Designing a minibinder against a nitrite reductase

How can a helical protein grip a surface that mixes oily side chains, charges and exposed backbone? That is the problem posed by this site on nitrite reductase from Acidobacteriota, where nonpolar Leu20, Pro23 and Met110 lie among charged residues such as Arg33, Asp107 and Glu108 in the following pair of chains.

Target, possibly a single domain of the enzyme: MQSFDTDSTGNPDSQTKTHLLGPVNMLMPGTCRRFELPNGDELAVYNVNGEYYAIDNFCPHRGAALSDGMVSGHIVECGWHGWRFDVRTGECLTVTEKIRTYSVKVDEGMILVEIESRLSE

Starting binder, with three helices: NNMTEKEKDRYISEQAMRMNRAKDAGDREAYREAMERFLETYAEVSDDPEKVARARRAFERILASI

Here is the predicted structure of the unmutated complex.
Amino acid sequence: MQSFDTDSTGNPDSQTKTHLLGPVNMLMPGTCRRFELPNGDELAVYNVNGEYYAIDNFCPHRGAALSDGMVSGHIVECGWHGWRFDVRTGECLTVTEKIRTYSVKVDEGMILVEIESRLSE
Amino acid sequence: NNMTEKEKDRYISEQAMRMNRAKDAGDREAYREAMERFLETYAEVSDDPEKVARARRAFERILASI
């Protein structure tokens, strides 16, 4: 039973939703792209040598869009104040801060992300 | 056929958003409508009909779970 669907509302404590971001051809290796979610949140999604990573798009410092930042390997640098984040972990290399990460998968050539449900508001 | 490649890319993203909202709302009809528009435009930019067929199968599995 638990190996079946988890988008059921039977146990919502750590419930996640799977959202479609788009086909893989819209996000080429070495690039990043911004994606909006139904709740208005934005993700920055990176393709690093065929592996996909997703983080909140806005730097926790001043809200700069990380999708506009410079990317080298797994490190994105915020363009406003130079904070650097590891997209794999969300950890800031510059200060003691962390940005949320999201699980990403590819299914039949489609990029999918797992989003935490906000059933409690 | 008037849309640029960038406009088709954006349109696909918009339909994906509508599919996500429909899934969250349990609205199968809305999901299917956005899915068909997604797939029509994806077929215009894809060089491989099998990629479109695979995408349709993946979406049909999601639709069945709504």

Every structure and outcome here is a computed estimate, plausible but never measured. Each design makes one or more swaps in the parent, the best binder so far, and is compared with it.

1. Problem: What happens with asparagine in place of Tyr42, in the binder's second helix? Solution: The design ranks far worse, and no reliable bound structure emerges. The parent's tyrosine lies against the target's Pro23 and Met110, and a short, polar amide probably cannot cover that nonpolar patch.

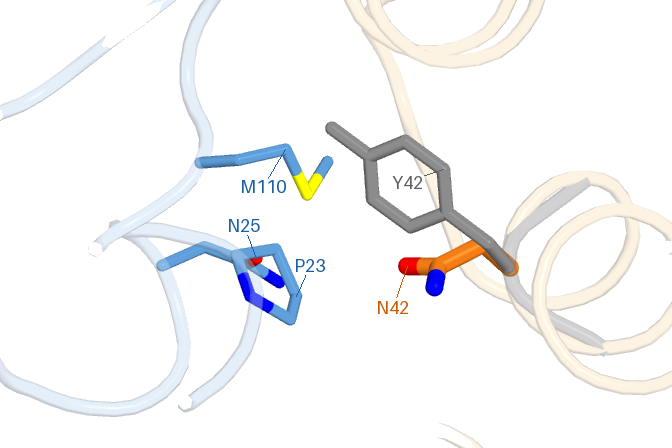
Asparagine (orange) in place of Tyr42 (gray), laid onto the parent's pose, with target Pro23, Asn25 and Met110 in blue. Throughout, dashed lines are the polar contacts of just the one model drawn; the text counts only contacts that most of the models share.

2. Problem: How does valine in place of Ser46, also in the second helix, fare? Solution: Predicted binding is stronger, and this design becomes the parent. Serine has no lasting contact with the target, while valine just grazes the target's Asn25. So light a touch hardly explains the gain.

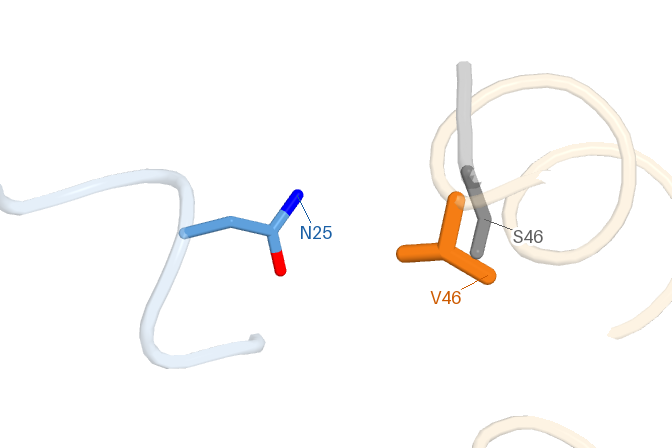
Valine in place of Ser46, with target Asn25.

3. Problem: What about alanine in place of the second helix's Glu29? Solution: The ranking is about the same, so the parent stays. Neither side chain makes steady contact with the target, which suggests that this charge matters little to the interface.

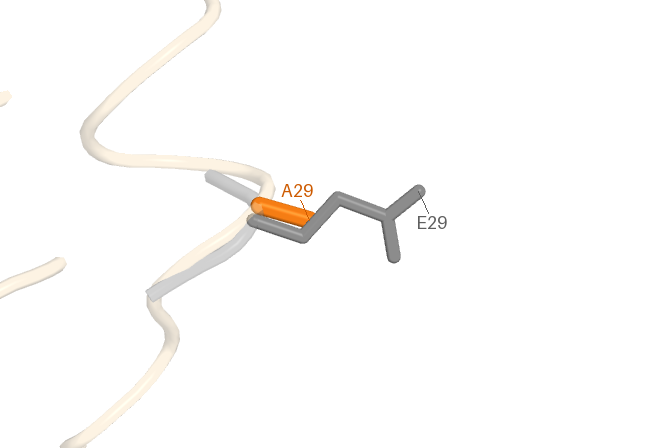
Alanine in place of Glu29, with no target residue near enough to draw.

4. Problem: What follows from proline in place of Asp24, in the first helix? Solution: Computed binding goes down. Aspartate rests against the target's Lys17 and hydrogen-bonds to its His19, and proline keeps neither contact. Lacking a backbone NH, it may also unsettle the helix.

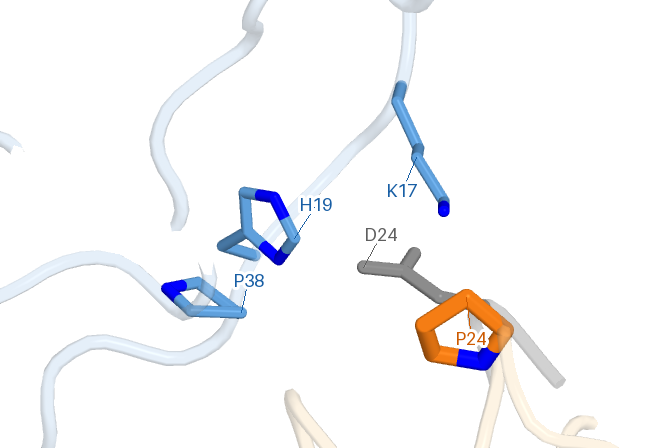
Proline in place of Asp24, with target Lys17, His19 and Pro38.

5. Problem: How does the third helix respond to leucine in place of Ala55? Solution: This design ranks worse. Alanine only brushes the target's Glu108 and Met110. Leucine presses on Met110, but binder Arg54 and Ala58 lose Glu108, and binder Phe59 loses Met110. The added bulk seems to push the helix away.

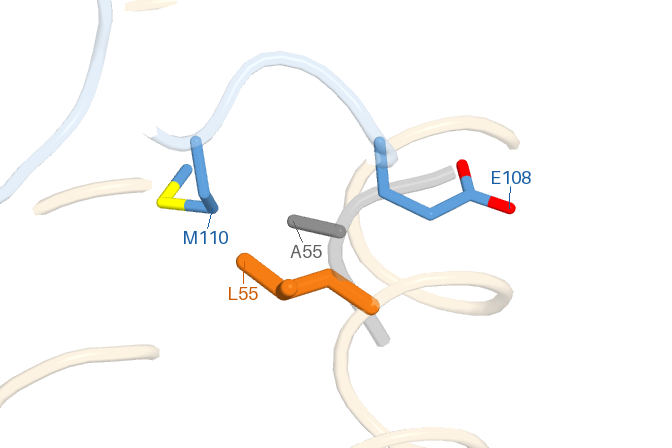
Leucine in place of Ala55, with target Glu108 and Met110.

6. Problem: What does histidine in place of Ala58, in the third helix, do? Solution: Predicted binding is much weaker. Alanine touches the target's Glu108, and histidine reaches Asp107 as well, so the contacts do not account for the drop. Perhaps the rigid, polar ring fits poorly here.

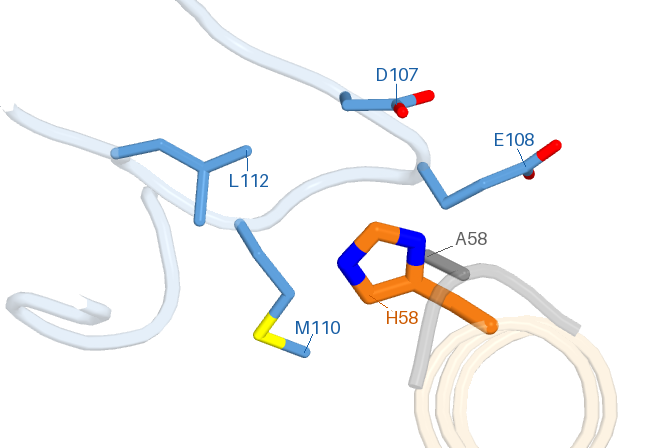
Histidine in place of Ala58, with target Asp107, Glu108 and Met110.

7. Problem: And isoleucine in place of Arg54, on the same helix? Solution: It ranks worse. Both residues meet the target's Glu108, but an acid probably prefers a polar neighbor to a hydrocarbon. The first helix also rearranges its contacts: binder Met17 leaves the target's Leu37 and Pro38, and binder Ser13 loses its hydrogen bond to the target's Arg33.

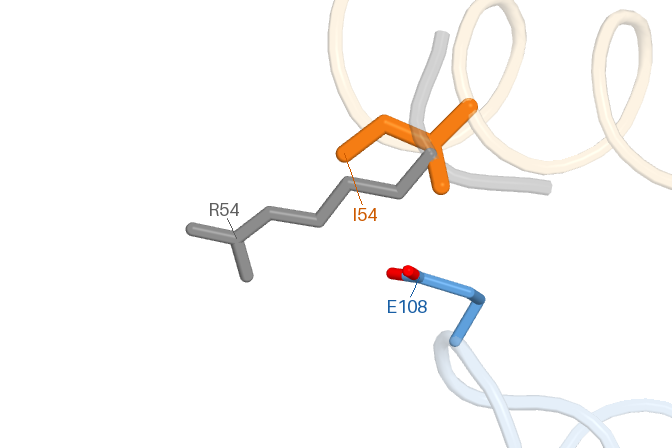
Isoleucine in place of Arg54, with target Glu108.

8. Problem: What comes of arginine in place of Ala16, in the first helix? Solution: Computed binding falls sharply, and the binder has no dependable placement. Alanine's methyl group sits directly against the target's Leu20, where a long, charged side chain likely finds neither room nor a partner.

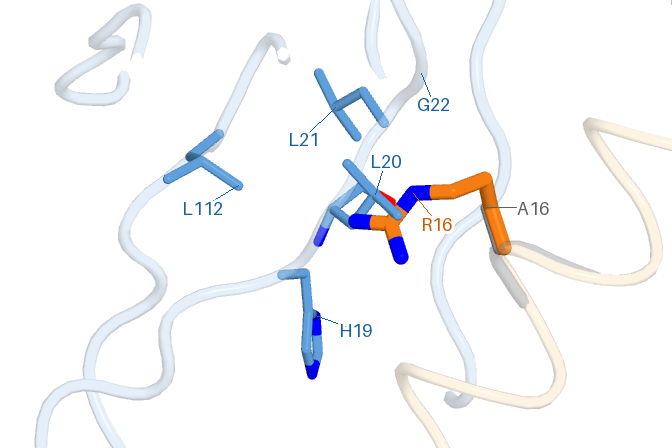
Arginine in place of Ala16, laid onto the parent's pose, with target His19, Leu20 and Leu21.

9. Problem: How does the first helix take leucine in place of Ile12, lysine in place of Met17 and phenylalanine in place of Asn20? Solution: The design ranks far worse, with no trustworthy complex. In the parent, Ile12 touches target Pro23, Met17 spans target Glu36, Leu37 and Pro38, and Asn20 hydrogen-bonds to the backbone of target Leu20. Phenylalanine cannot make that bond, though no swap can be blamed alone.

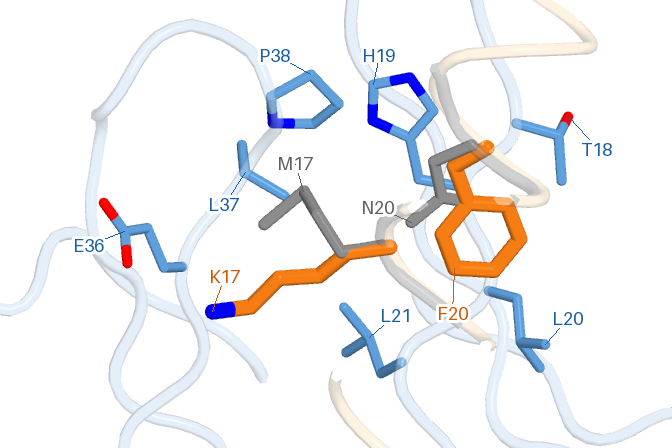
Phenylalanine in place of Asn20 and lysine in place of Met17, laid onto the parent's pose, with target Leu20, Glu36 and Pro38.

10. Problem: What results from proline in place of Glu5, leucine in place of Met17 and leucine in place of Ala58? Solution: Computed binding goes up, and all three swaps pass into the new parent. Binder position 5 stays off the interface, and Leu17 keeps methionine's contacts. Leu58 extends alanine's reach from target Glu108 to Asp107 and Met110. Binder Arg21 gains a salt bridge to target Glu36, while binder Ser13 loses its bond to target Arg33. The credit cannot be divided from this design.

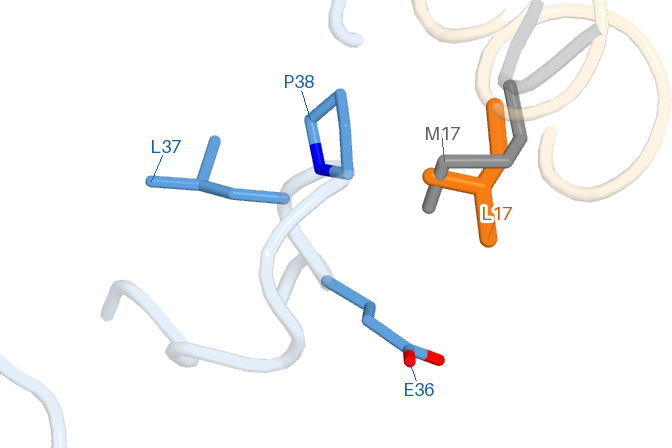
Leucine in place of Met17, with target Glu36, Leu37 and Pro38.

11. Problem: How does tyrosine in place of Asn20, in the first helix, compare? Solution: Predicted binding is weaker. The ring reaches the target's Lys17, Thr18 and Ile115 but gives up the hydrogen bond to its Leu20 backbone. Binder Arg21 and Asp24 also lose their links to target Glu36 and His19. Wider contact apparently does not replace a well-placed amide.

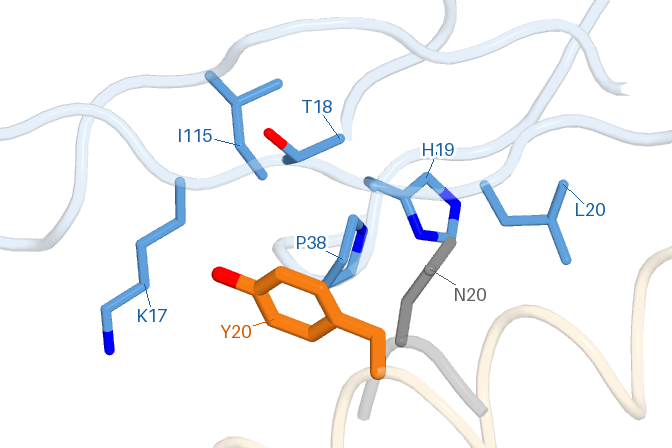
Tyrosine in place of Asn20, with target Lys17, His19, Leu20 and Pro38.

12. Problem: What about proline in place of Leu17, isoleucine in place of Asn20 and asparagine in place of Arg54? Solution: Together they rank far worse. Proline drops leucine's contacts with target Glu36, Leu37 and Pro38, and isoleucine forfeits the backbone hydrogen bond, while Asn54 still touches target Glu108. A distorted first helix is plausible, but the effects cannot be separated.

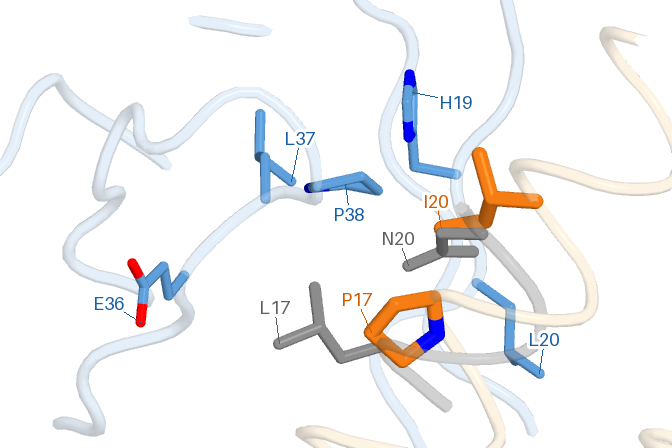
Isoleucine in place of Asn20 and proline in place of Leu17, with target His19, Leu20, Leu37 and Pro38.

13. Problem: What happens with alanine in place of Ser13, glutamine in place of Ala16 and phenylalanine in place of Asn20? Solution: Predicted binding is far weaker, and the docking becomes uncertain. The parent's Ser13 only skims target Met26 and Phe35, whereas its Ala16 and Asn20 both meet target Leu20. Crowding around that leucine is a likely cause, though neither enlargement is isolated.

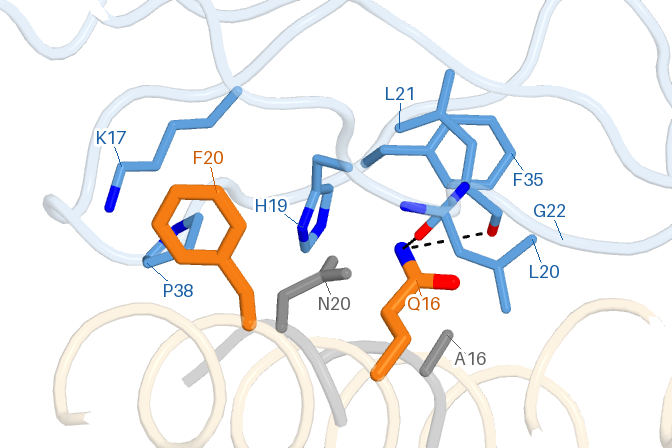
Glutamine in place of Ala16 and phenylalanine in place of Asn20, with target His19, Leu20 and Pro38.

14. Problem: How do proline in place of Asp9, phenylalanine in place of Ala55 and valine in place of Leu58 fare? Solution: Computed binding goes down. Proline keeps target Met26 but loses the salt bridge to target Arg33. Phenylalanine reaches target Pro23, Gly109 and Met110, as binder Phe38 loses Met110. Valine lets go of target Asp107 and Glu108. Any of these may contribute.

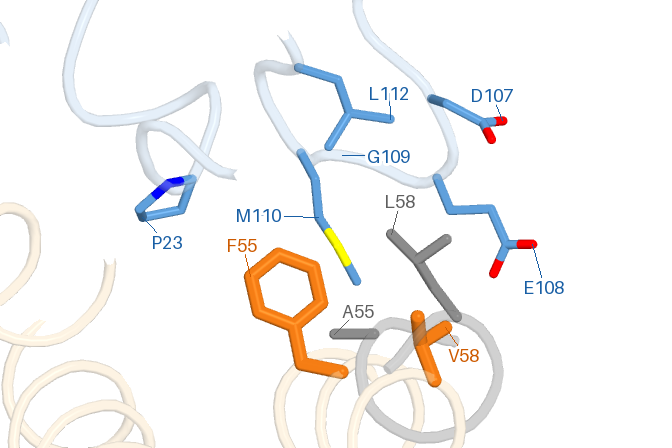
Valine in place of Leu58 and phenylalanine in place of Ala55, with target Pro23, Glu108 and Met110.

15. Problem: What does lysine in place of Leu58 bring to the third helix? Solution: Predicted binding is essentially unchanged, and leucine stays. Lysine trades leucine's packing for a salt bridge to target Asp107, while binder Arg61 loses its own bridge to that residue. One charge pair seems merely to replace another.

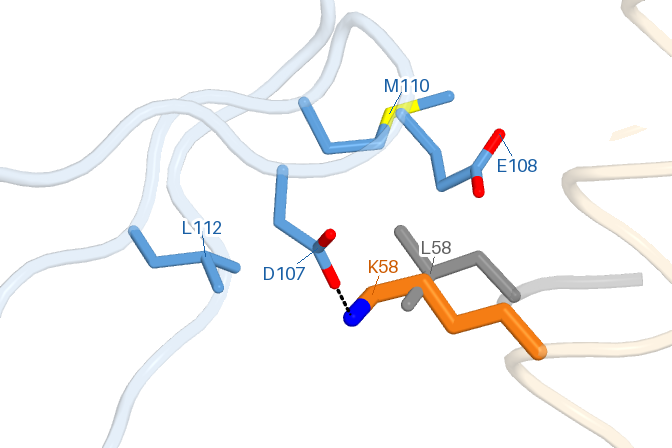
Lysine in place of Leu58, with target Asp107, Glu108 and Met110.

16. Problem: What follows from leucine in place of Asn20? Solution: The design ranks far worse. Leucine is close to asparagine in size and still touches the target's His19, Leu20 and Pro38, yet it cannot hydrogen-bond to the backbone. Binder Asp24 also loses its bond to target His19. This suggests that the position needs polar chemistry as well as fit.

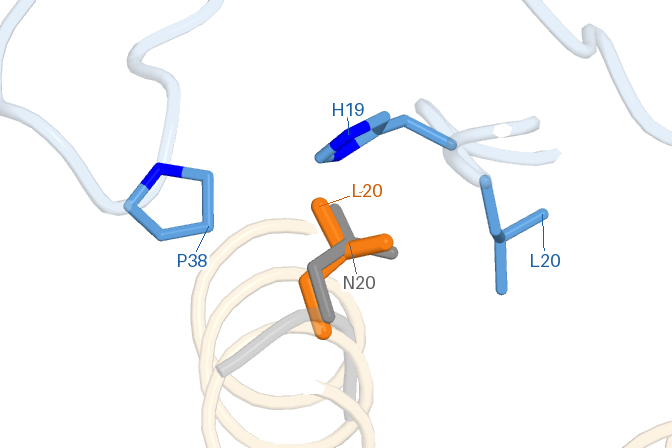
Leucine in place of Asn20, with target His19, Leu20 and Pro38.

17. Problem: What about methionine in place of Leu17, restoring the starting residue? Solution: Computed binding holds about level, and the parent is kept. Both side chains cover target Glu36, Leu37 and Pro38, although binder Arg21 loses its bridge to Glu36. The gain in design 10 therefore probably comes from its other swaps, with Leu58 the likelier source because it touches the target.

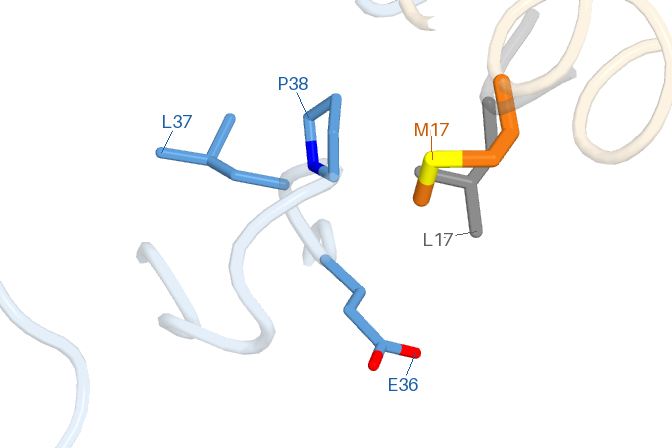
Methionine in place of Leu17, with target Glu36, Leu37 and Pro38.

18. Problem: How do leucine in place of Ile12, glutamine in place of Arg54 and glycine in place of Ala55 compare? Solution: They rank about even with the parent, which stays. Leucine still meets target Pro23, glutamine still meets target Glu108, and glycine remains marginal, like alanine. Binder Arg61 adds a salt bridge to Glu108. Keeping these positions nonpolar, polar and small, respectively, appears sufficient.

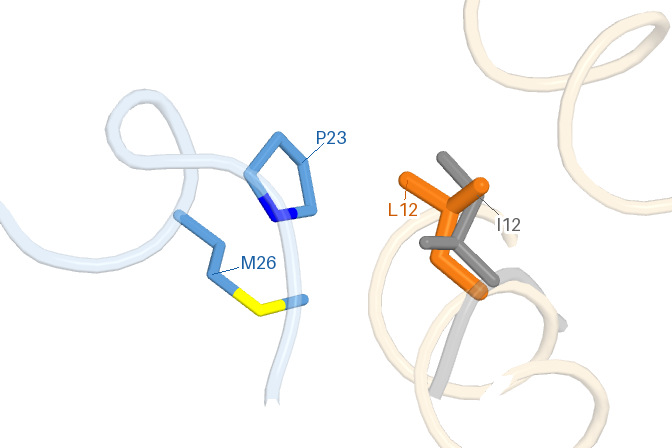
Leucine in place of Ile12, with target Pro23 and Met26.

19. Problem: What comes of tyrosine in place of Phe38, arginine in place of Tyr42 and valine in place of Ala55? Solution: Predicted binding is much weaker. Tyr38 loses target Pro23 and Arg42 loses target Met110, while Val55 moves against Met110. Binder Ile12 also leaves Pro23. Added polarity and bulk probably disrupt the nonpolar cluster, but no single swap is isolated.

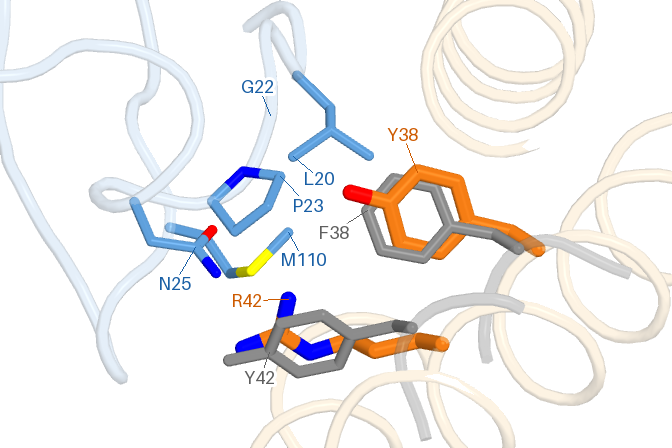
Tyrosine in place of Phe38 and arginine in place of Tyr42, with target Leu20, Pro23 and Met110.

The best overall is design 10, which ranks better than the start and has a confidently predicted interface. It carries proline in place of Glu5, leucine in place of Met17, valine in place of Ser46 and leucine in place of Ala58.

Final binder: NNMTPKEKDRYISEQALRMNRAKDAGDREAYREAMERFLETYAEVVDDPEKVARARRLFERILASI

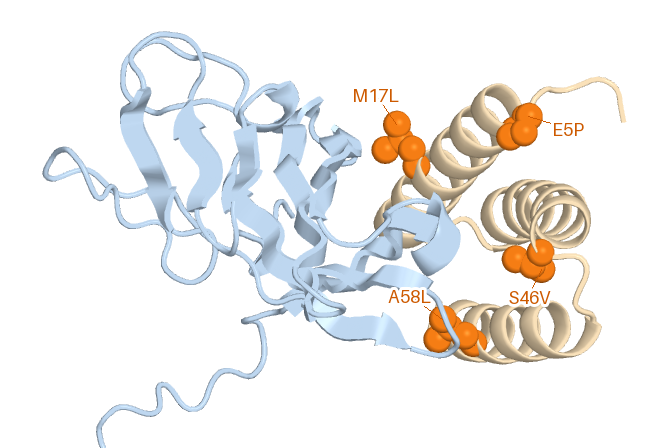
The final complex, with the target pale blue, the binder pale orange and the changed side chains as orange spheres.

What does this target want from a binder? The predictions favor nonpolar cover for its Leu20, Pro23 and Met110, supplied by binder Ile12, Ala16, Met19, Phe38, Tyr42 and Phe59, though Met19 and Phe59 are never varied. They also favor asparagine at binder position 20, bonded to the target's backbone, and Asp24 beside the target's Lys17 and His19.

On the binder, leucine or methionine suits position 17, leucine or lysine suits 58, and valine is preferred to serine at 46. Position 54 appears to need a polar side chain, and 16 and 55 small ones. The predictions argue against bulk at those two small positions, histidine at 58, a short polar residue at 42, nonpolar or aromatic replacements for Asn20, and proline where the first helix meets the target.